# Designing a minibinder against a pentapeptide repeat protein

The target is a pentapeptide repeat-containing protein from Xanthomonas, and the binder is a 75-residue minibinder.

Target sequence: MGEQVIRIQCQDGNVLELPVDVLAKADFTGGNFHRAVFTQENLEESDFSDADLRGSLLDGANLRRGVLKGARLMNALLVNAVMEGCDLRNSSLVGAVLDGADLRNSDLSDADIAFSSLKKADVRGAKFLCKRIESADLQGLVFDEATIFPDGWVPGRGMLE

Starting binder sequence: NLDNYSDEDKIEFAEAVLKRLKKLYENGDPNDESFKRAFKVLELFYKSIFSSDKYSKKLKELKKKIEEVIKKIKQ

Computed backbone of the complex, before any changes:
Amino acid sequence: MGEQVIRIQCQDGNVLELPVDVLAKADFTGGNFHRAVFTQENLEESDFSDADLRGSLLDGANLRRGVLKGARLMNALLVNAVMEGCDLRNSSLVGAVLDGADLRNSDLSDADIAFSSLKKADVRGAKFLCKRIESADLQGLVFDEATIFPDGWVPGRGMLE
Amino acid sequence: NLDNYSDEDKIEFAEAVLKRLKKLYENGDPNDESFKRAFKVLELFYKSIFSSDKYSKKLKELKKKIEEVIKKIKQ
């Protein structure tokens, strides 16, 4: 019987015991992952819809084609995370750090990116239709002709002119 | 602009920024780009929440804490 419990550390000292054999393709919808440490974990195609990921560490995590619709990612660290093809619609990324993240072909429609950092993040092919883009740090953002930006916004502007 | 966020979320966000600023300030380089960015974020947050008197009473201590930090940095 292959069912195992995967233990995930939290920055506050708590330990999450997740009733899964692997973290990839897991159903974490609505879950509480406040300050959870997922650094460099394989979360490919996992569903974090409406999950609480505030203050979590996701640096270098593989979230390829993950679902994060409505997820709360306030203050999360996602440096160099692989987020290609992610569904981030309606998520809160307020204060999140996504420097160097691979966001190619992701959908950030109605995601709130106020006060976030996406320095050198790759948004080629993304629906970069974020809310409150004017307060985000977008220095070095990588984009292409397929990237969709909010109406009236001009790529290349730094945070907070 | 953060009206849709709970007082707890606002406090958690601001405390994270304040903690980051404290750490950067103790390194003694106010011209560091990370320090400047964190300070700008704190100022924008302060303006978005406290530019009017319509904020929750739960946030009064946070307001004072942020104002003290801003004063110290601008000396």

All structures and binding outcomes described here are computed predictions, not laboratory measurements.

Variant 1. Problem: What happens when phenylalanine 13 to methionine, on the binder's first helix, is combined with phenylalanine 45 to tyrosine, on its second? Solution: Predicted affinity increases, and both edits carry forward. Phe13 packed on the target's Met74, Val94, Gly95 and Phe115; Met13 keeps the first two and adds a backbone hydrogen bond to Asn75. Phe45 hardly met Phe115, whereas Tyr45 packs on Asn75, Val94 and Phe115 and hydrogen-bonds to Asn75 and the backbone of Val94. Tyrosine probably helps by pairing an aromatic ring with a polar hydroxyl, but the binder also shifts position, and the two edits are not separated.

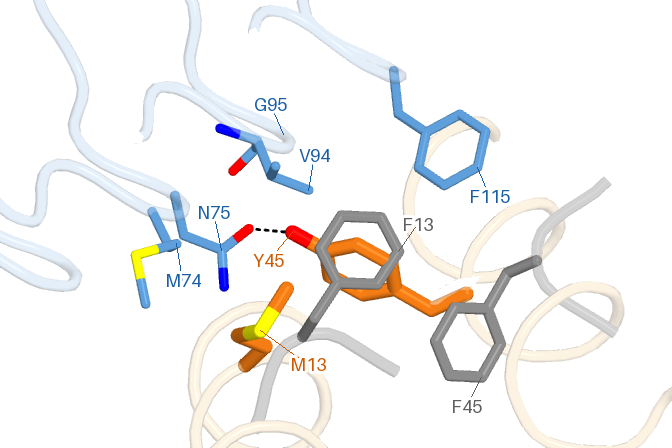
Phenylalanine 13 to methionine and phenylalanine 45 to tyrosine, old side chains gray and new ones orange, near the target's Met74, Asn75, Val94 and Phe115 in blue. Here and below, any dashes link polar atoms that lie close in one sampled model; the description keeps to bonds found in a majority of the models.

Variant 2. Problem: Can the first helix take methionine 13 to arginine together with lysine 19 to phenylalanine? Solution: The predicted effect is strongly negative, and the model no longer settles on a way to dock the binder. In the parent sequence, Met13 packs on the target's Met74 and Val94, while Lys19 lies near Arg35, a like charge. Putting a charged arginine against two greasy side chains is a likely cost, though the pair of edits hides each one's share.

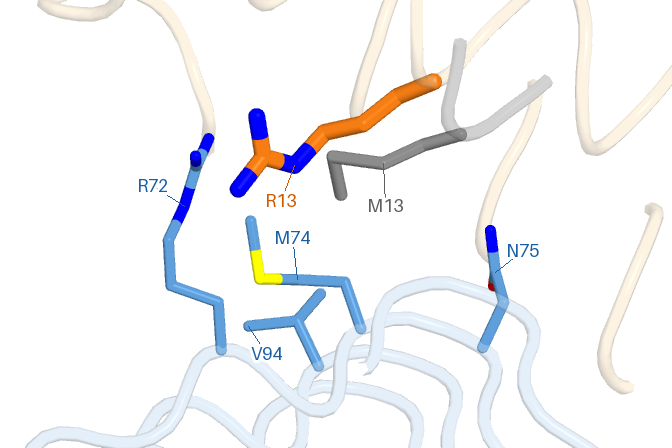
Methionine 13 to arginine, laid onto the earlier design's pose, near the target's Arg72, Met74, Asn75 and Val94.

Variant 3. Problem: On the second helix, how do leucine 44 to valine and tyrosine 45 to methionine fare together? Solution: This variant underperforms in silico by a wide margin, with no dependable docked structure. Leu44 packs on the target's Phe115 in the parent sequence, and Tyr45 both packs and hydrogen-bonds around Asn75 and Val94. Methionine is greasy but lacks the ring and the hydroxyl, which may explain part of the loss. The smaller valine could contribute too.

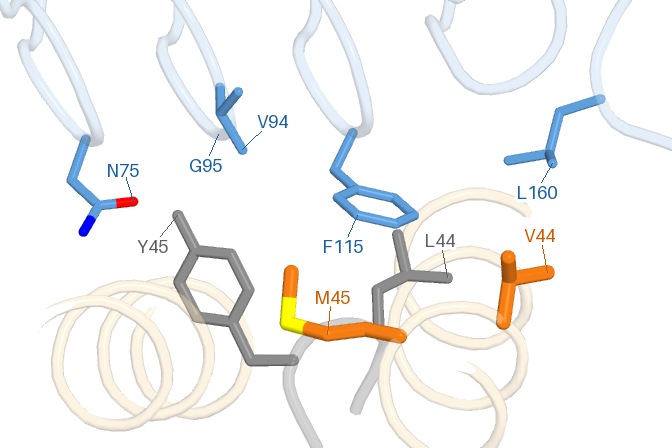
Tyrosine 45 to methionine and leucine 44 to valine, near the target's Asn75, Val94, Gly95 and Phe115.

Variant 4. Problem: What do arginine 37 to glutamate and phenylalanine 39 to leucine do, both on the second helix? Solution: The pair outperforms the parent sequence in silico and is kept. This is odd at first sight, because Arg37's side chain hydrogen-bonded to the backbone of the target's Phe115 and Ser116, and Glu37 has no steady contact. Position 39 touches nothing before or after. Elsewhere, binder Glu15 gains a salt bridge with the target's Arg35, and that pairing of opposite charges may offset the loss.

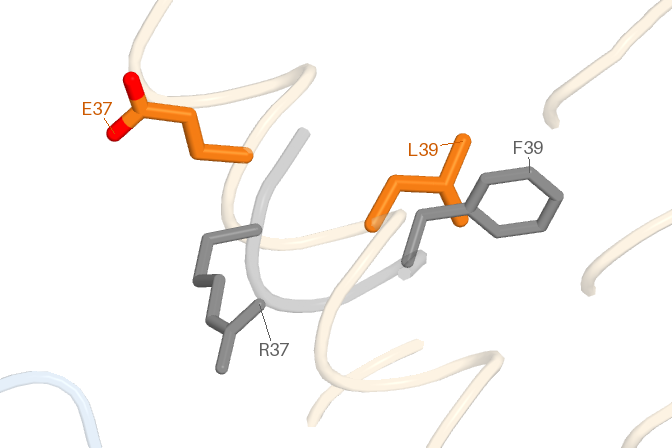
Arginine 37 to glutamate and phenylalanine 39 to leucine, with no target residue close enough to be drawn.

Variant 5. Problem: In the binder's opening loop, can leucine 2 to phenylalanine and tyrosine 5 to valine be made together? Solution: Predicted affinity falls steeply, and the docked position becomes unreliable. Leu2 packs on the target's Val94 and Phe115. Tyr5 packs on Met74 and Val94 and hydrogen-bonds to Ser92 and Asp112. Valine's side chain cannot form hydrogen bonds, a plausible source of trouble, but the bulkier Phe2 may share the blame.

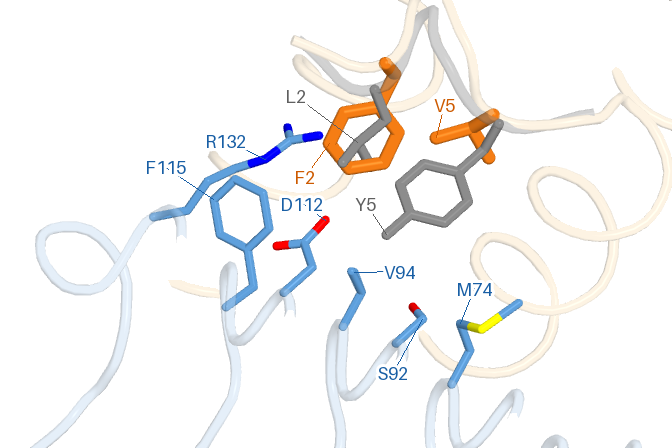
Tyrosine 5 to valine and leucine 2 to phenylalanine, laid onto the earlier design's pose, near the target's Met74, Ser92, Val94 and Asp112.

Variant 6. Problem: What if the first helix carries aspartate 9 to alanine and glutamate 12 to aspartate? Solution: The predicted effect is severely negative, and the modelled complex loses its definition. Asp9 forms salt bridges with the target's Arg54 and Arg72; Glu12 forms one with Arg35 and hydrogen-bonds to His34. Alanine has no charge to offer the arginines, whereas aspartate at 12 keeps its negative charge, so the first edit is the likelier culprit. This variant alone cannot settle it.

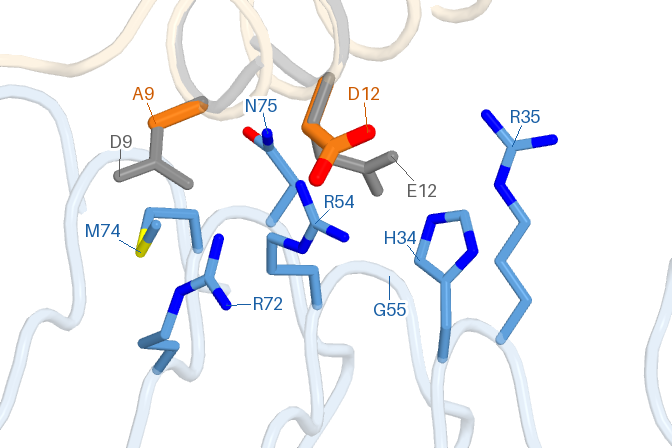
Glutamate 12 to aspartate and aspartate 9 to alanine, laid onto the earlier design's pose, near the target's His34, Arg35, Arg54 and Arg72.

Variant 7. Problem: With leucine 39 left in place, what does glutamate 37 to arginine do on its own? Solution: Predicted affinity decreases, so Glu37 stays. Arg37 actually gains contact, packing on the target's Val97 and Ser117. Meanwhile Leu2 loses Val94, Asp9 loses Met74, and Glu8 loses its salt bridge with Arg54. That lost charge pairing may outweigh the new packing. Since only one residue changes, the preference for glutamate over arginine here is clear in the model.

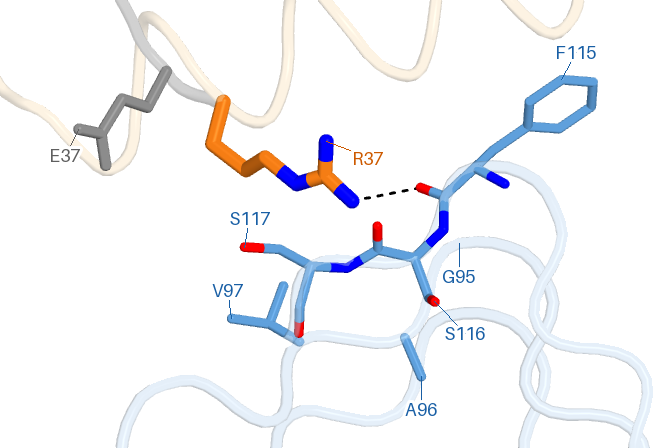
Glutamate 37 to arginine, near the target's Val97, Phe115, Ser116 and Ser117.

Variant 8. Problem: Will the first helix accept glutamate 8 to tryptophan plus arginine 20 to glutamate? Solution: It underperforms badly in silico, without a trustworthy docked arrangement. Glu8 makes a salt bridge with the target's Arg54, and Arg20's side chain hydrogen-bonds to the backbone of Asn75 and Gly95. Tryptophan cannot replace the lost negative charge, and Glu20 reverses a positive one; either could hurt, and the result does not say which matters more.

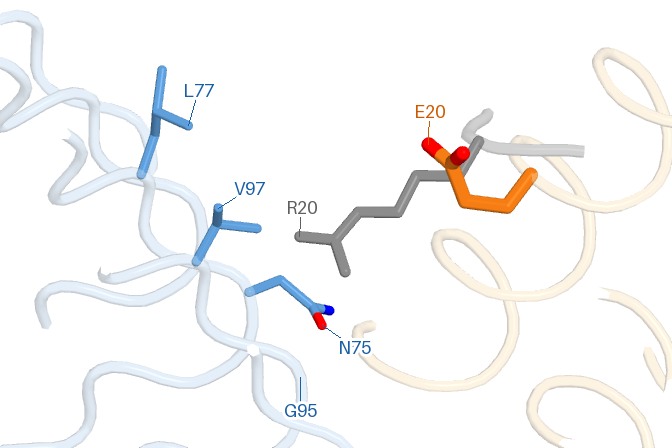
Arginine 20 to glutamate, near the target's Asn75, Leu77, Gly95 and Val97.

Variant 9. Problem: Serine 34 sits on the second helix without a steady target contact; what does serine 34 to aspartate change? Solution: Predicted affinity falls, and the parent sequence is retained. Asp34 has no steady contact either, and no other contact changes. The interface therefore gives no explanation for the drop.

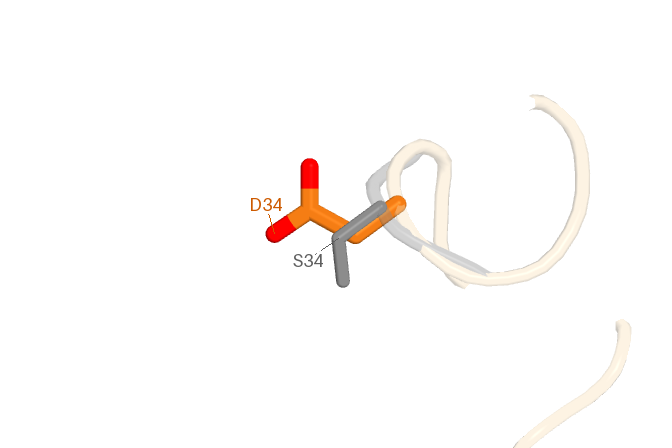
Serine 34 to aspartate, with no target residue close enough to be drawn.

Variant 10. Problem: Is aspartate 7 to glutamate, a slightly longer acid on the first helix, a neutral swap? Solution: No, the predicted effect is negative, and Asp7 remains. Neither side chain touches the target. The one recorded difference is that Leu2 no longer packs on the target's Val94, which is thin evidence for a cause.

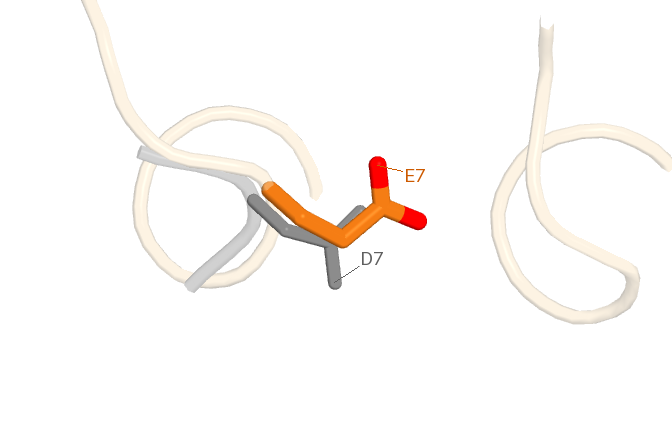
Aspartate 7 to glutamate, with no target residue close enough to be drawn.

Variant 11. Problem: How does the design respond to asparagine 4 to arginine in the loop and tyrosine 45 to valine on the second helix? Solution: Predicted affinity drops heavily, and the docking becomes uncertain. Asn4 hydrogen-bonds to the target's Arg132, so an arginine there would bring two positive charges together. Tyr45 hydrogen-bonds to Asn75 and packs on Val94, Gly95 and Phe115; valine is smaller and has no polar group. Both are plausible faults, and they remain entangled.

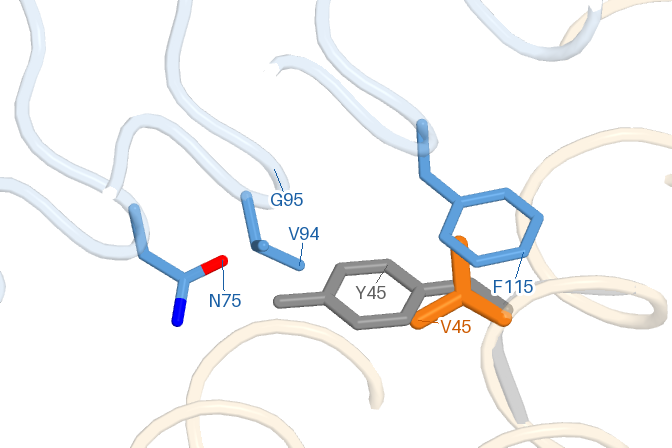
Tyrosine 45 to valine, laid onto the earlier design's pose, near the target's Asn75, Val94, Gly95 and Phe115.

Variant 12. Problem: At the very start of the binder, what does asparagine 1 to aspartate do? Solution: It outperforms the parent sequence in silico, and Asp1 is carried forward. The backbone hydrogen bond from residue 1 to the target's Arg132 is the same before and after. Ser34 gains a hydrogen bond to Lys119, while Tyr5 loses contact with Val94 and Asp112. A negative charge near Arg132 is a reasonable explanation for the gain.

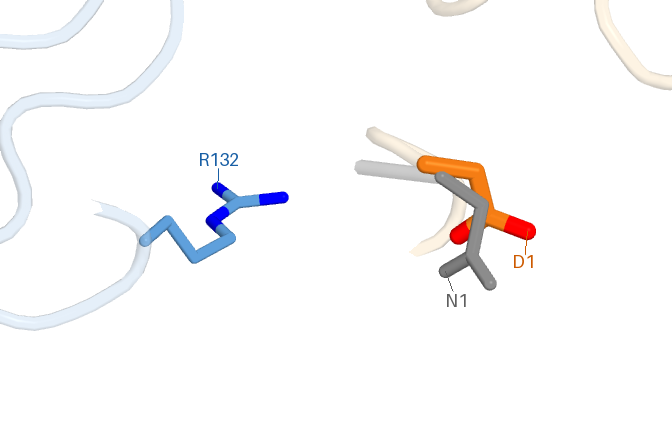
Asparagine 1 to aspartate, near the target's Arg132.

Variant 13. Problem: What does glutamate 12 to aspartate do when Asp9 is left alone? Solution: Predicted affinity rises, and Asp12 joins the parent sequence. Glu12 hydrogen-bonded to and packed on the target's His34. Asp12 keeps both contacts, packs on Arg54 and forms a salt bridge with Arg35, so better charge pairing probably helps. The result also suggests that alanine 9 did the harm in the earlier pairing, although the parent sequence has changed since then.

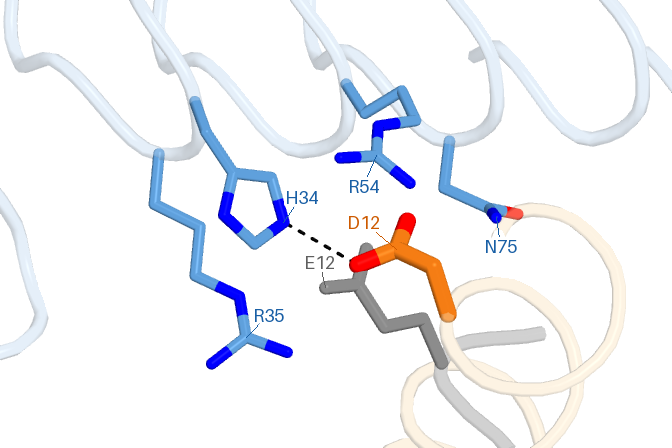
Glutamate 12 to aspartate, near the target's His34, Arg35, Arg54 and Asn75.

Variant 14. Problem: Can the first helix hold aspartate 12 to histidine and alanine 16 to tyrosine? Solution: The predicted effect is sharply negative, and no convincing complex emerges. Asp12 has its salt bridge with the target's Arg35, and small Ala16 packs on Asn75. Histidine lacks aspartate's negative charge, and tyrosine is far larger than alanine. Either change could be responsible.

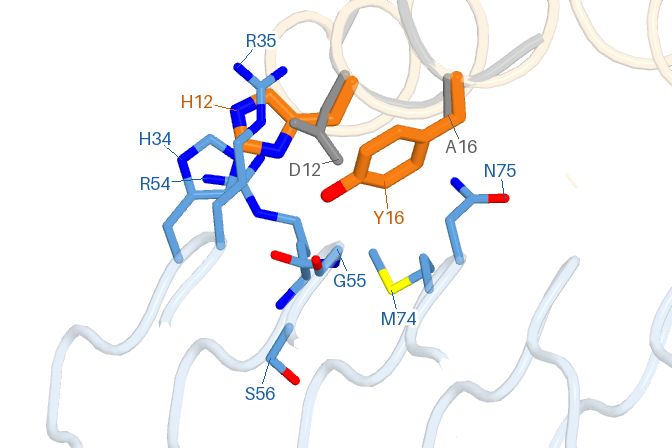
Aspartate 12 to histidine and alanine 16 to tyrosine, laid onto the earlier design's pose, near the target's His34, Arg35, Arg54 and Asn75.

Variant 15. Problem: What follows from aspartate 12 to serine on the first helix with leucine 44 to serine on the second? Solution: Predicted affinity collapses, along with confidence in the docked structure. Serine is polar but uncharged, so it cannot maintain Asp12's salt bridge with the target's Arg35. Leu44 only grazes Phe115 in this parent sequence, which makes the loss at 12 the more likely problem, though not a proven one.

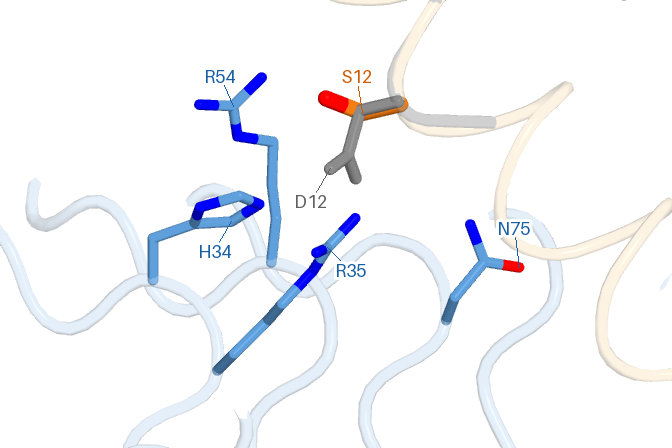
Aspartate 12 to serine, laid onto the earlier design's pose, near the target's His34, Arg35, Arg54 and Asn75.

Variant 16. Problem: Are leucine 2 to phenylalanine and methionine 13 to leucine, two greasy-for-greasy edits, tolerated together? Solution: They underperform in silico by a large margin, and the binder has no settled place on the target. Leu2 packs on the target's Val94, and Met13 on Met74 and Val94. Polarity barely changes, so the contacts do not really explain the size of the loss; side-chain shape may matter.

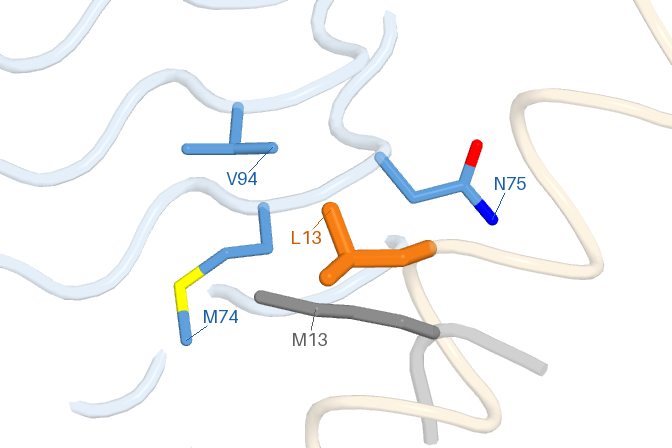
Methionine 13 to leucine, near the target's Met74, Asn75 and Val94.

Variant 17. Problem: What does tyrosine 45 to arginine do as a lone edit on the second helix? Solution: Predicted affinity plunges, and the modelled docking is lost. Tyr45 hydrogen-bonds to the target's Asn75 and packs on Asn75, Val94, Gly95 and Phe115. Arginine replaces the aromatic ring with a flexible, charged chain, which probably suits this partly greasy patch poorly. With nothing else altered, the loss belongs to position 45.

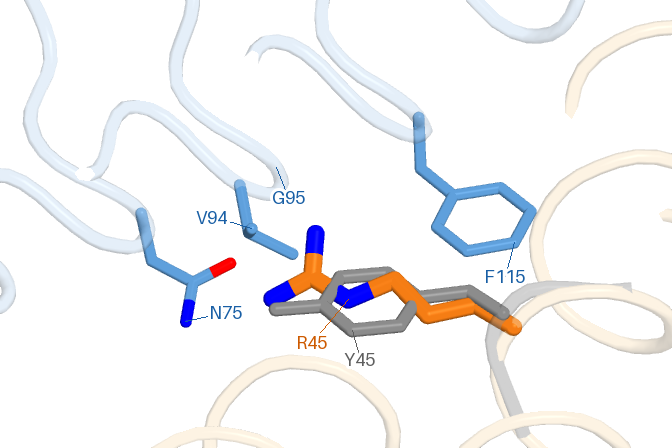
Tyrosine 45 to arginine, laid onto the earlier design's pose, near the target's Asn75, Val94, Gly95 and Phe115.

Variant 18. Problem: What becomes of the design with aspartate 1 to glycine and methionine 13 to proline? Solution: The predicted effect is strongly negative, again with no reliable complex. Asp1 makes a backbone hydrogen bond to the target's Arg132, and Met13 packs on Met74 and Val94. Proline tends to disrupt helices, so it is the likelier cause, but glycine also removes a negative charge.

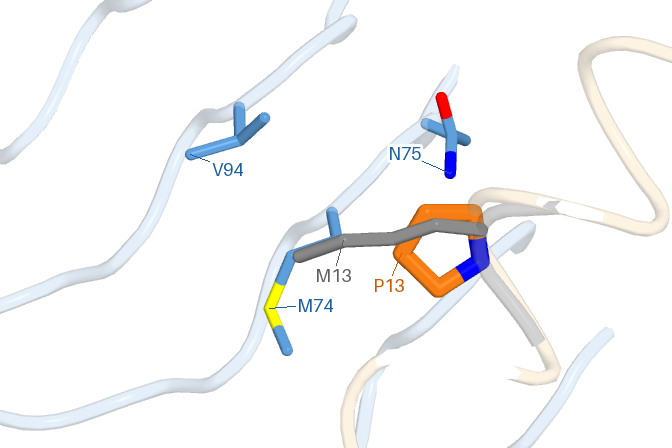
Methionine 13 to proline, laid onto the earlier design's pose, near the target's Met74, Asn75 and Val94.

The overall best is the sequence from Variant 13, with Asp1, Asp12, Met13, Glu37, Leu39 and Tyr45. Its predicted affinity is far above that of the starting design.

Final binder sequence: DLDNYSDEDKIDMAEAVLKRLKKLYENGDPNDESFKEALKVLELYYKSIFSSDKYSKKLKELKKKIEEVIKKIKQ

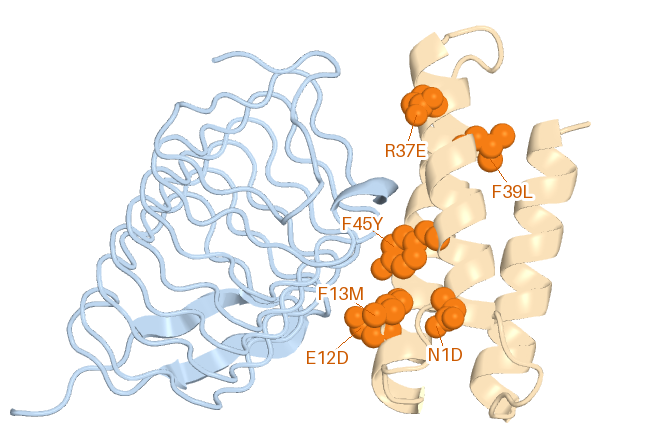
The whole final complex, target pale blue and binder pale orange, with side chains that differ from the start shown as orange spheres.

What this target wants from a binder

The predictions favor acids facing the target's arginines. Asp12 beside Arg35 is the best supported, since the change from glutamate helps on its own. Asp9 and Glu8, beside Arg54 and Arg72, also look worth keeping, though their replacements were tested only in pairs. Aspartate is favored at position 1, near Arg132.

Around Asn75, Val94 and Phe115, the model favors tyrosine at 45, an aromatic residue that can also hydrogen-bond; arginine there is clearly unfavorable. Met13 against Met74 and Val94 and Tyr5 near Ser92 and Asp112 look valuable, as do Leu2, Asn4 and Arg20, but paired edits leave their individual weight uncertain.

Positions without contacts still matter: the model prefers Glu37 to arginine, Ser34 to aspartate and Asp7 to glutamate, for reasons the interface does not show. Above all, the predictions advise against removing acids that face arginines, or placing positive charge at position 45.